Antibody Fv variants against a bacterial HMA domain-containing protein

The surface this antibody Fv covered on its target, a bacterial HMA domain-containing protein, consisted of a loop, the helix following it, neighboring strands and a helical stretch near the N-terminus. All structures and outcomes here were computed rather than measured, with binding predicted from how a model scored the interface.

Target sequence: MDENCHIEPAQKNATVEERQTMDTVVLTVWGMGCPNCAARVRNSLLSLYGVIEAYVDHVFGMAQVVFNPELATVEALLLAVARAGNDGRHEYGAQLLR

Starting design: VH: QVQLQQPGAELVKPGASVKLSCKASGYTFTYYLMHWVKQRPGRGLEWIGRINPRNDDTKYNEKFKSKATLTVDKPSSTAYMQLSSLTSEDSAVYYCARIGLVDDDSRSYWGQGTTVTVSS VL: QAVVTQESALTTSPGETVTLTCRSSTGAVTDGNFVNWVQEKPDHLFTGLIGGTSNRFPGVPARFSGSLIGNKAALTITGAQTEDEAIYFCALRHFFIWVFGGGTKLTVL

Predicted structure:
């Protein structure tokens, strides 16, 4: 187990405003090699106001994101995936699948 | 360079309909909502509604629900607003706009507007 | 239906600090209203300035700042310049609905 990679999963309770309009996208995500990578990506997505739920699978390189499109854009979701690698040791990317 | 291109003017008769276009370039059209805004002299700005180009989901200001219909053509990255049953109250400048949000590094971008003149 | 109210006109001088306000008929303006400020110059040239109450969009001069003051949203121009002469609109979001103010004409003499 890589001691430098342990990531505590974030917990988020979406606000009433975040839940007002719900949209779902599936992203392809690359650069994830372990469950801690999936946790980094998930935590970054959940840190965005407007993201309600995020499900990340490092084995298939996919993320499903439930969000309010009035509050967050698809571009913001892609940037959040990239920012999860700002630890200097990881490089993640994503694109919209559907 | 993000651009929202709109025709400059439309002259239409009362009772007719008009379909206004807004061609987006310089960004991925399906990643952002497209908003429409009305400006009349001395009346400020009124939000008409918005469309999500990815899934065609629309939201309207109640005032405009029977007046405006928003659509998109994804292959051409073009948003449309149809205004029906035109009256003199519909004479205005109409803008398409991408309203910036805090968490996505996006900026607000506005078209230059289409001046609709309803006249007999 | 919400009504958003702004000063109709304000006059300032180069180098002065001026504050424009934005009030809602439905109550206090909060961060939940996601306040946007937009500048209009001739010929229908719109530039977004501020989103989410206080966040300047990229490329907007640092002299523009947004805040909440009392029950209102505020746009403050610290050290106004002659090119800041324009009409300024605020917009408030209630759920998915945006409501614009009537605009403030700022004159810089």
């Amino acid at each position: 187990m890589d001691e430098n990679c342990h990531i505590e999963p974030a917990q988020k309770n979406a606000t009433v405003e975040e839940r007002q309009t719900m949209d779902t996208v599936v992203l392809t995500v690359w650069g994830m090699g372990c469950p801690n990578c999936a946790a980094r990506v998930r935590n970054s997505l959940l840190s965005l106001y407007g993201v309600i739920e995020a499900y990340v699978d490092h084995v298939f390189g996919m993320a499903q994101v439930v969000f309010n499109p009035e509050l967050a854009t698809v571009e913001a979701l892609l940037l959040a995936v990239a920012r999860a690698g700002n630890d200097g040791r990881h490089e993640y990317g994503a694109q919209l699948l559907r | 360079q993000v651009q929202l291109q709109q025709p400059g003017a439309e002259l239409v008769k009362p009772g007719a309909s008009v379909k206004l276009s807004c061609k987006a370039s310089g960004y991925t059209f399906t990643y952002y909502l497209m908003h429409w805004v009305k400006q009349r002299p001395g009346r400020g700005l009124e939000w008409i509604g918005r469309i999500n180009p990815r899934n065609d989901d629309t939201k309207y200001n109640e005032k405009f629900k029977s007046k405006a219909t928003l659509t998109v053509d994804k292959p051409s990255s073009t948003a449309y607003m149809q205004l029906s049953s035109l009256t003199s109250e519909d004479s205005a400048v109409y803008y398409c706009a991408r309203i910036g949000l805090v968490d996505d590094d996006s900026r607000s971008y506005w078209g230059q507007g289409t001046t609709v003149t309803v006249s007999s | 239906q919400a009504v958003v109210t702004q000063e109709s006109a304000l006059t300032t001088s180069p180098g002065e600090t001026v504050t424009l306000t934005c009030r809602s008929s439905t109550g206090a303006v909060t961060d939940g209203n996601f306040v946007n400020w937009v500048q209009e110059k001739p010929d229908h040239l719109f530039t977004g300035l501020i989103g989410g109450t206080s966040n300047r969009f990229p490329g907007v001069p640092a002299r523009f700042s947004g805040s909440l003051i009392g029950n209102k949203a505020a746009l403050t121009i610290t050290g106004a310049q002659t090119e800041d002469e324009a009409i300024y609109f605020c917009a408030l979001r209630h759920f998915f609905i945006w409501v614009f103010g009537g605009g403030t004409k700022l004159t810089v003499l």

Numbering runs sequentially along each chain, and binder residues are labeled heavy or light.

The first variant put glycine in place of heavy Tyr31, a CDR-H1 residue that lay against target Val74, Glu75, Leu78 and Leu96 and shared a backbone hydrogen bond with Val74. Predicted affinity fell sharply. The model found no reliable binding arrangement, probably because glycine has no side chain to cover this largely hydrophobic patch and may also loosen the loop.

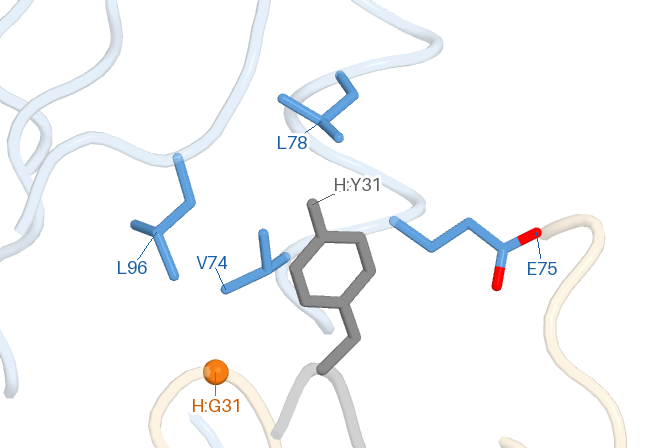
Glycine (orange) in place of heavy Tyr31 (gray), with target Val74, Glu75, Leu78 and Leu96 in blue. The close-ups each come from a single predicted structure, whose polar contacts are dashed; the text counts only contacts that most of the models share.

The next combined glutamine in place of heavy Tyr31, histidine in place of heavy Tyr32, which touched target Thr73 and Glu75, and glutamate in place of heavy Arg50, the CDR-H2 salt-bridge partner of target Glu70. The calculation strongly disfavored it. No dependable complex emerged. Charge repulsion at Glu70 was a plausible cause, though no mutation was isolated.

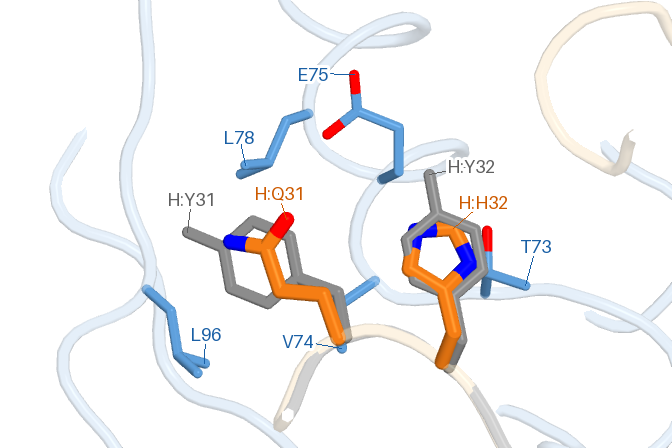
Glutamine and histidine in place of heavy Tyr31 and Tyr32, overlaid on the earlier pose near target Thr73, Val74 and Glu75.

Threonine in place of heavy Tyr31 came with tyrosine in place of heavy Leu33 and histidine in place of light Phe96. The CDR-H1 leucine had rested on target Pro69 and Glu70, and the CDR-L3 phenylalanine on Glu70. This variant was far inferior to the start by the score. Its placement was too uncertain for contacts to explain why.

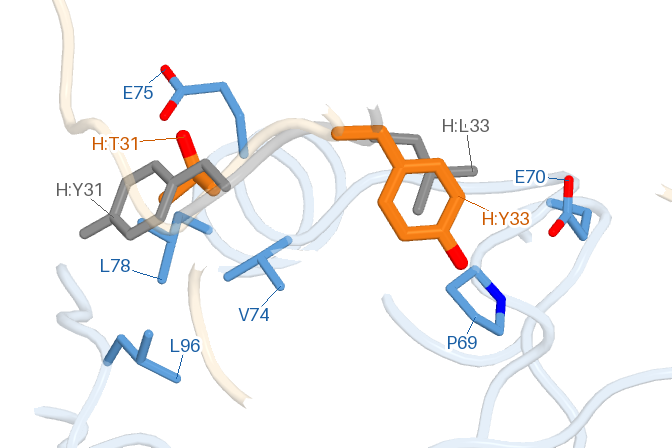
Threonine and tyrosine in place of heavy Tyr31 and Leu33, near target Pro69, Glu70, Val74 and Leu78.

Asparagine in place of heavy Leu33 altered the side chain over target Pro69 and Glu70 and nothing else. Predicted affinity was much lower. The Fv could not be docked convincingly, suggesting that a polar amide, despite its similar size, was a poor substitute against the proline ring.

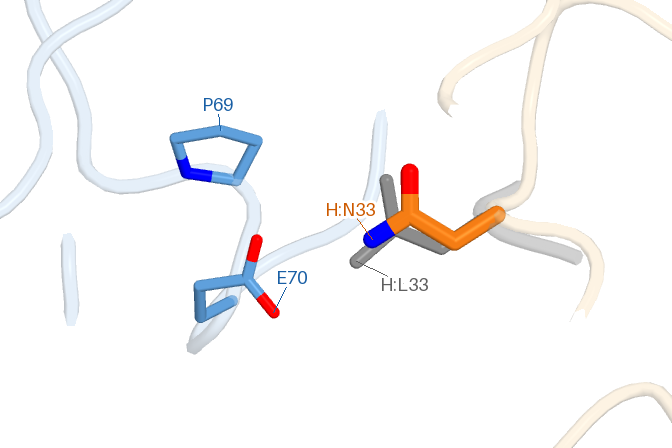
Asparagine in place of heavy Leu33, beside target Pro69 and Glu70.

Another variant had glutamine in place of heavy Tyr31, phenylalanine in place of heavy Leu101 and methionine in place of light Phe95. The CDR-H3 leucine had contacted target Leu71 and Ala72, and the CDR-L3 phenylalanine target Gln20. The set was expected to reduce affinity greatly. No trustworthy pose resulted, and losing the tyrosine ring may have contributed.

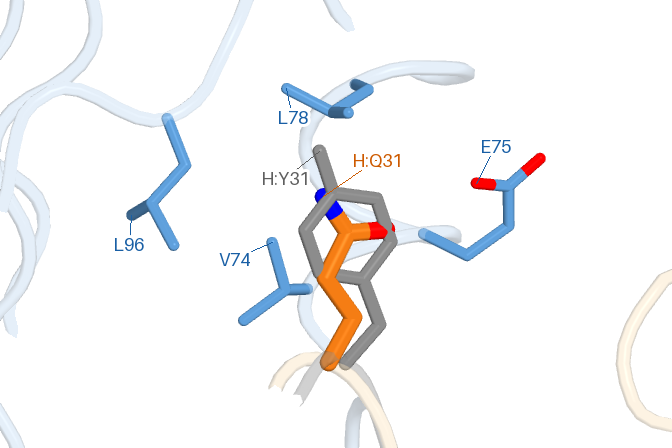
Glutamine in place of heavy Tyr31, overlaid on the earlier pose near target Val74, Glu75, Leu78 and Leu96.

Isoleucine in place of heavy Leu101 and leucine in place of light Phe96, both facing the target loop, accompanied aspartate in place of light Arg93. That CDR-L3 arginine had formed a salt bridge with target Glu17 and a hydrogen bond to the Glu70 backbone. Predicted affinity fell steeply, leaving the start as the running best. The binding mode was unresolved, perhaps because aspartate brought negative charge to an acidic surface.

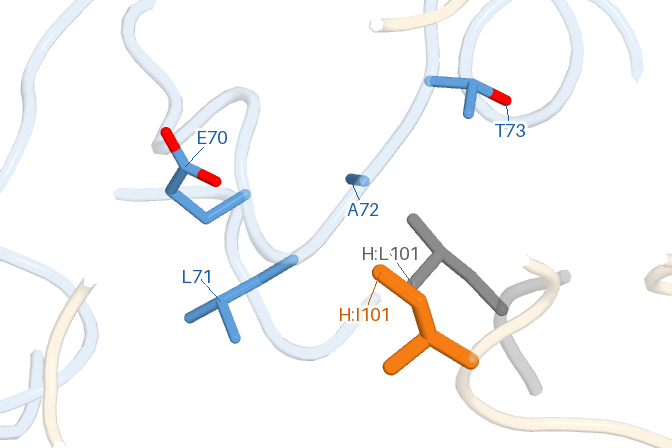
Isoleucine in place of heavy Leu101, overlaid on the earlier pose near target Glu70, Leu71, Ala72 and Thr73.

Next came histidine in place of heavy Lys59, a CDR-H2 residue that grazed target Thr21 and Glu70, with lysine in place of light Arg93 and glutamine in place of light Phe95, the respective partners of target Glu17 and Gln20. The variant was superior by the score and became the running best. The histidine touched Thr21 and hydrogen-bonded to Glu70, the new lysine lay against Glu70, and the glutamine met Gln20. Heavy Leu101 also reached target Thr73, while light Phe96 left Glu70. Polar side chains may have suited this polar edge, but the credit could not be divided.

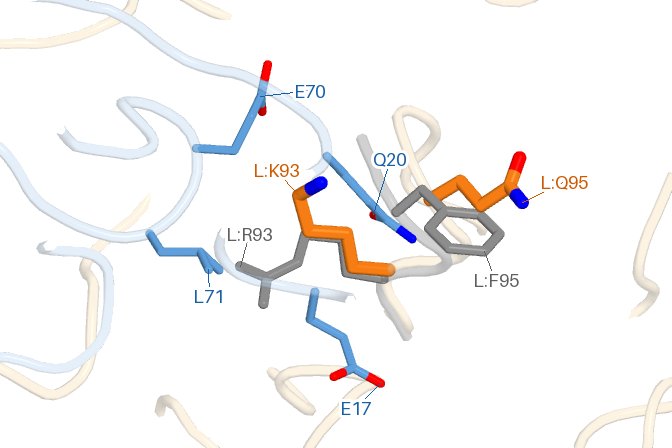
Lysine and glutamine in place of light Arg93 and Phe95, near target Glu17, Gln20, Glu70 and Leu71.

On that background, lysine in place of heavy His59 and arginine in place of light Lys93 reverted the two positions contacting target Glu70. They came with proline in place of light Phe96, which now only brushed target Gln20 and Thr21. Predicted affinity rose, and all three were carried forward. The arginine formed a salt bridge with Glu70, the lysine made only glancing contact, and the proline had no lasting partner. Heavy Arg54 lost a hydrogen bond to the target Thr24 backbone, and heavy Leu101 left Thr73. The salt bridge or a stiffer CDR-L3 might have outweighed those losses.

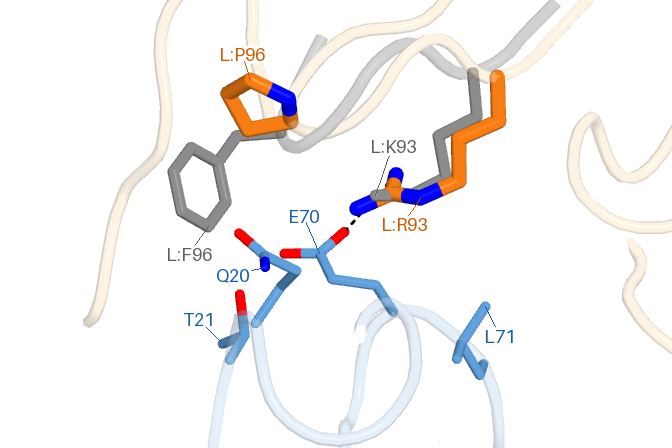
Arginine and proline in place of light Lys93 and Phe96, near target Gln20, Thr21, Glu70 and Leu71.

Leucine was then tried in place of heavy Arg54, which reached from CDR-H2 to pair with target Asp23 and lean on Val25. The mutation was heavily disfavored by the calculation. Leucine merely skimmed target Val25 and Leu96, so hydrophobic contact apparently could not replace the salt bridge to this strand.

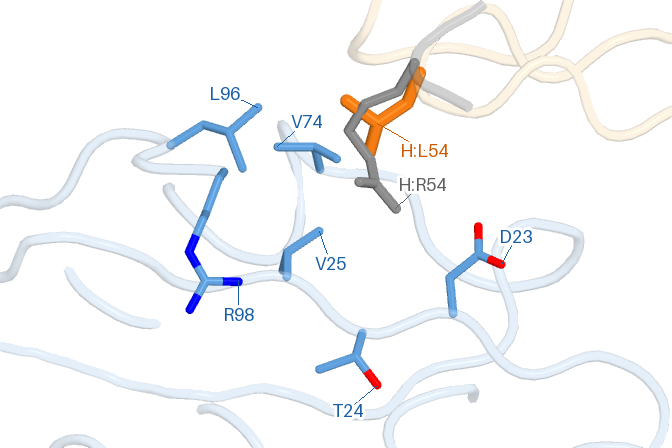
Leucine in place of heavy Arg54, near target Asp23, Val25 and Leu96.

Valine in place of heavy Leu33 revisited the contact with target Pro69 and Glu70. Predicted affinity was far lower than for the running best. Valine touched only Pro69, and heavy Leu101 lost target Ala72, although heavy Arg54 and Lys59 gained hydrogen bonds to target Thr24 and Thr21. Valine was probably too short to span both loop residues.

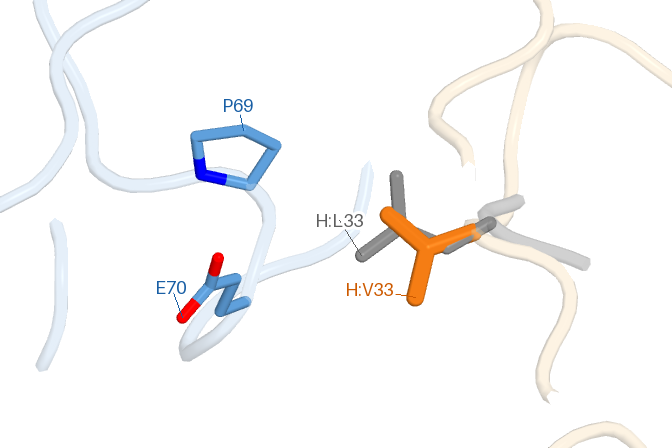
Valine in place of heavy Leu33, beside target Pro69 and Glu70.

Isoleucine in place of heavy Gly100 changed a CDR-H3 position with no persistent target contact. It was expected to enhance affinity and joined the running best. Isoleucine itself only grazed target Thr73, but heavy Asp105 gained a salt bridge with target Arg83, and light Phe34 met target Glu17. Heavy Leu101 left target Leu71 and Ala72, while heavy Arg50 lost its packing against Glu70 but kept the salt bridge. The benefit therefore seemed indirect, possibly through a reshaped CDR-H3.

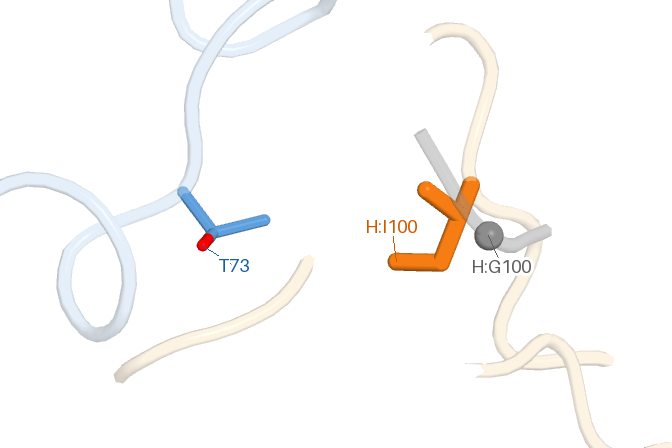
Isoleucine in place of heavy Gly100, beside target Thr73.

A further variant had leucine in place of heavy Tyr31 on the hydrophobic patch, glutamine in place of heavy Arg50 opposite target Glu70, and threonine in place of heavy Asp104, a CDR-H3 residue without a stable partner. It was inferior by the score. Leucine kept the backbone hydrogen bond and touched target Val74 and Glu75 but missed Leu78 and Leu96. Glutamine touched and hydrogen-bonded to Glu70, and threonine stayed unengaged. Reduced coverage and the lost charge pair were both plausible costs.

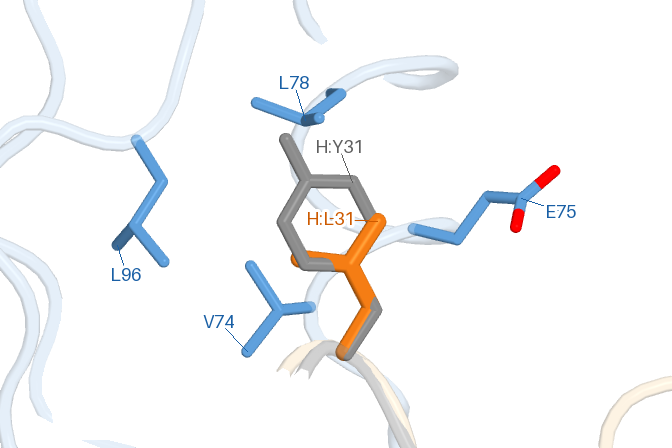
Leucine in place of heavy Tyr31, near target Val74, Glu75, Leu78 and Leu96.

Leucine went in place of heavy Thr30, a CDR-H1 residue in faint contact with target Leu96. Predicted affinity was essentially unchanged, and the running best stood. Leucine made no sustained contact, suggesting that this side chain mattered little.

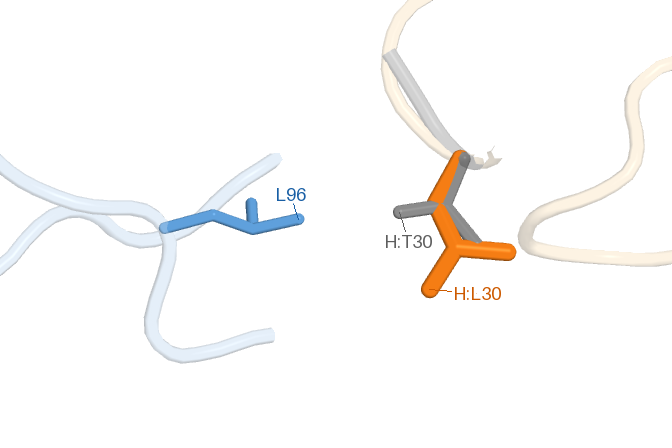
Leucine in place of heavy Thr30, near target Leu96.

Aspartate in place of heavy Tyr31 replaced the ring spanning target Val74, Glu75, Leu78 and Leu96. The calculation disfavored it by a wide margin. No credible pose remained, likely because a short acid suited neither the hydrophobic residues nor Glu75.

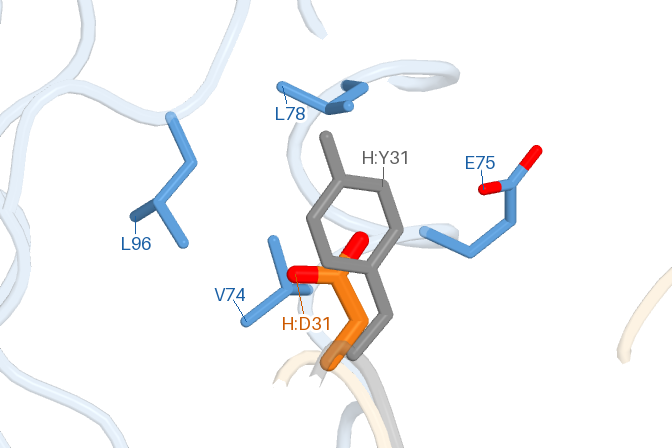
Aspartate in place of heavy Tyr31, overlaid on the earlier pose near target Val74, Glu75, Leu78 and Leu96.

Leucine in place of heavy Arg54, the partner of target Asp23, was also combined with arginine in place of light Gly32, which brushed target Glu17 from CDR-L1, and serine in place of light Gln95, which rested on target Gln20. Predicted affinity fell. The new arginine formed a salt bridge with Glu17, serine hydrogen-bonded to Gln20, and heavy Arg50 regained packing against target Glu70, but leucine again only skimmed target Val25 and Leu96. The gains may have partly offset losing the Asp23 bridge.

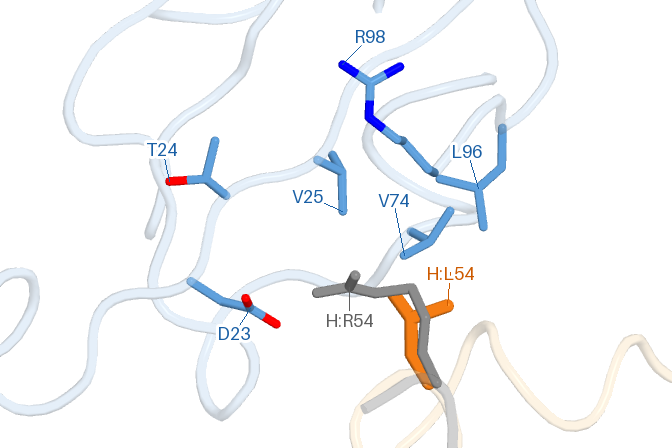
Leucine in place of heavy Arg54, with target Asp23, Thr24, Val25 and Leu96.

The best design overall had isoleucine in place of heavy Gly100, glutamine in place of light Phe95 and proline in place of light Phe96. It was far superior to the start by the score, with a confidently modelled interface.

Final design: VH: QVQLQQPGAELVKPGASVKLSCKASGYTFTYYLMHWVKQRPGRGLEWIGRINPRNDDTKYNEKFKSKATLTVDKPSSTAYMQLSSLTSEDSAVYYCARIILVDDDSRSYWGQGTTVTVSS VL: QAVVTQESALTTSPGETVTLTCRSSTGAVTDGNFVNWVQEKPDHLFTGLIGGTSNRFPGVPARFSGSLIGNKAALTITGAQTEDEAIYFCALRHQPIWVFGGGTKLTVL

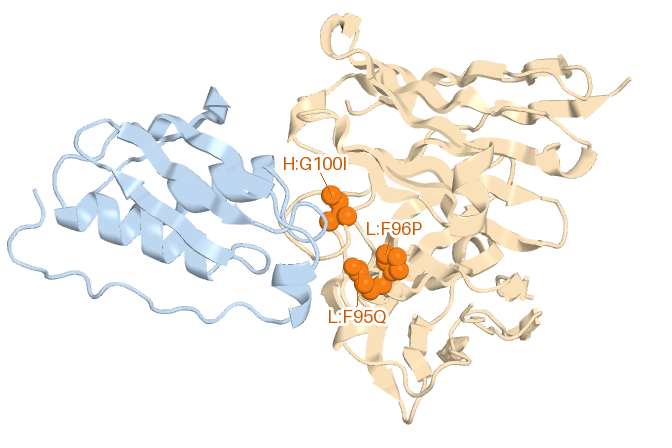
The whole final complex, with the target pale blue, the binder pale orange and side chains that differ from the start as orange spheres.

For this target, the predictions favored a large aromatic side chain at heavy 31 to cover target Val74, Leu78 and Leu96, leucine at heavy 33 against target Pro69 and Glu70, and arginine at heavy 54 to pair with target Asp23. The best design also engaged Glu70 through heavy Arg50 and light Arg93, though neither was varied alone. Supporting contacts ran from heavy Tyr32 to target Thr73 and Glu75, heavy Asn52 to Asp23, heavy Lys59 to Thr21, heavy Asp105 to Arg83, and light Phe34 to Glu17, Tyr49 and Leu71.

Around that core, the calculation preferred isoleucine over glycine at heavy 100 and, as a pair, light Gln95 facing target Gln20 with light Pro96 beside it. The predictions argued against small or acidic residues at heavy 31, shorter or polar ones at heavy 33, and combinations that removed or reversed the positive charges facing target Asp23 and Glu70.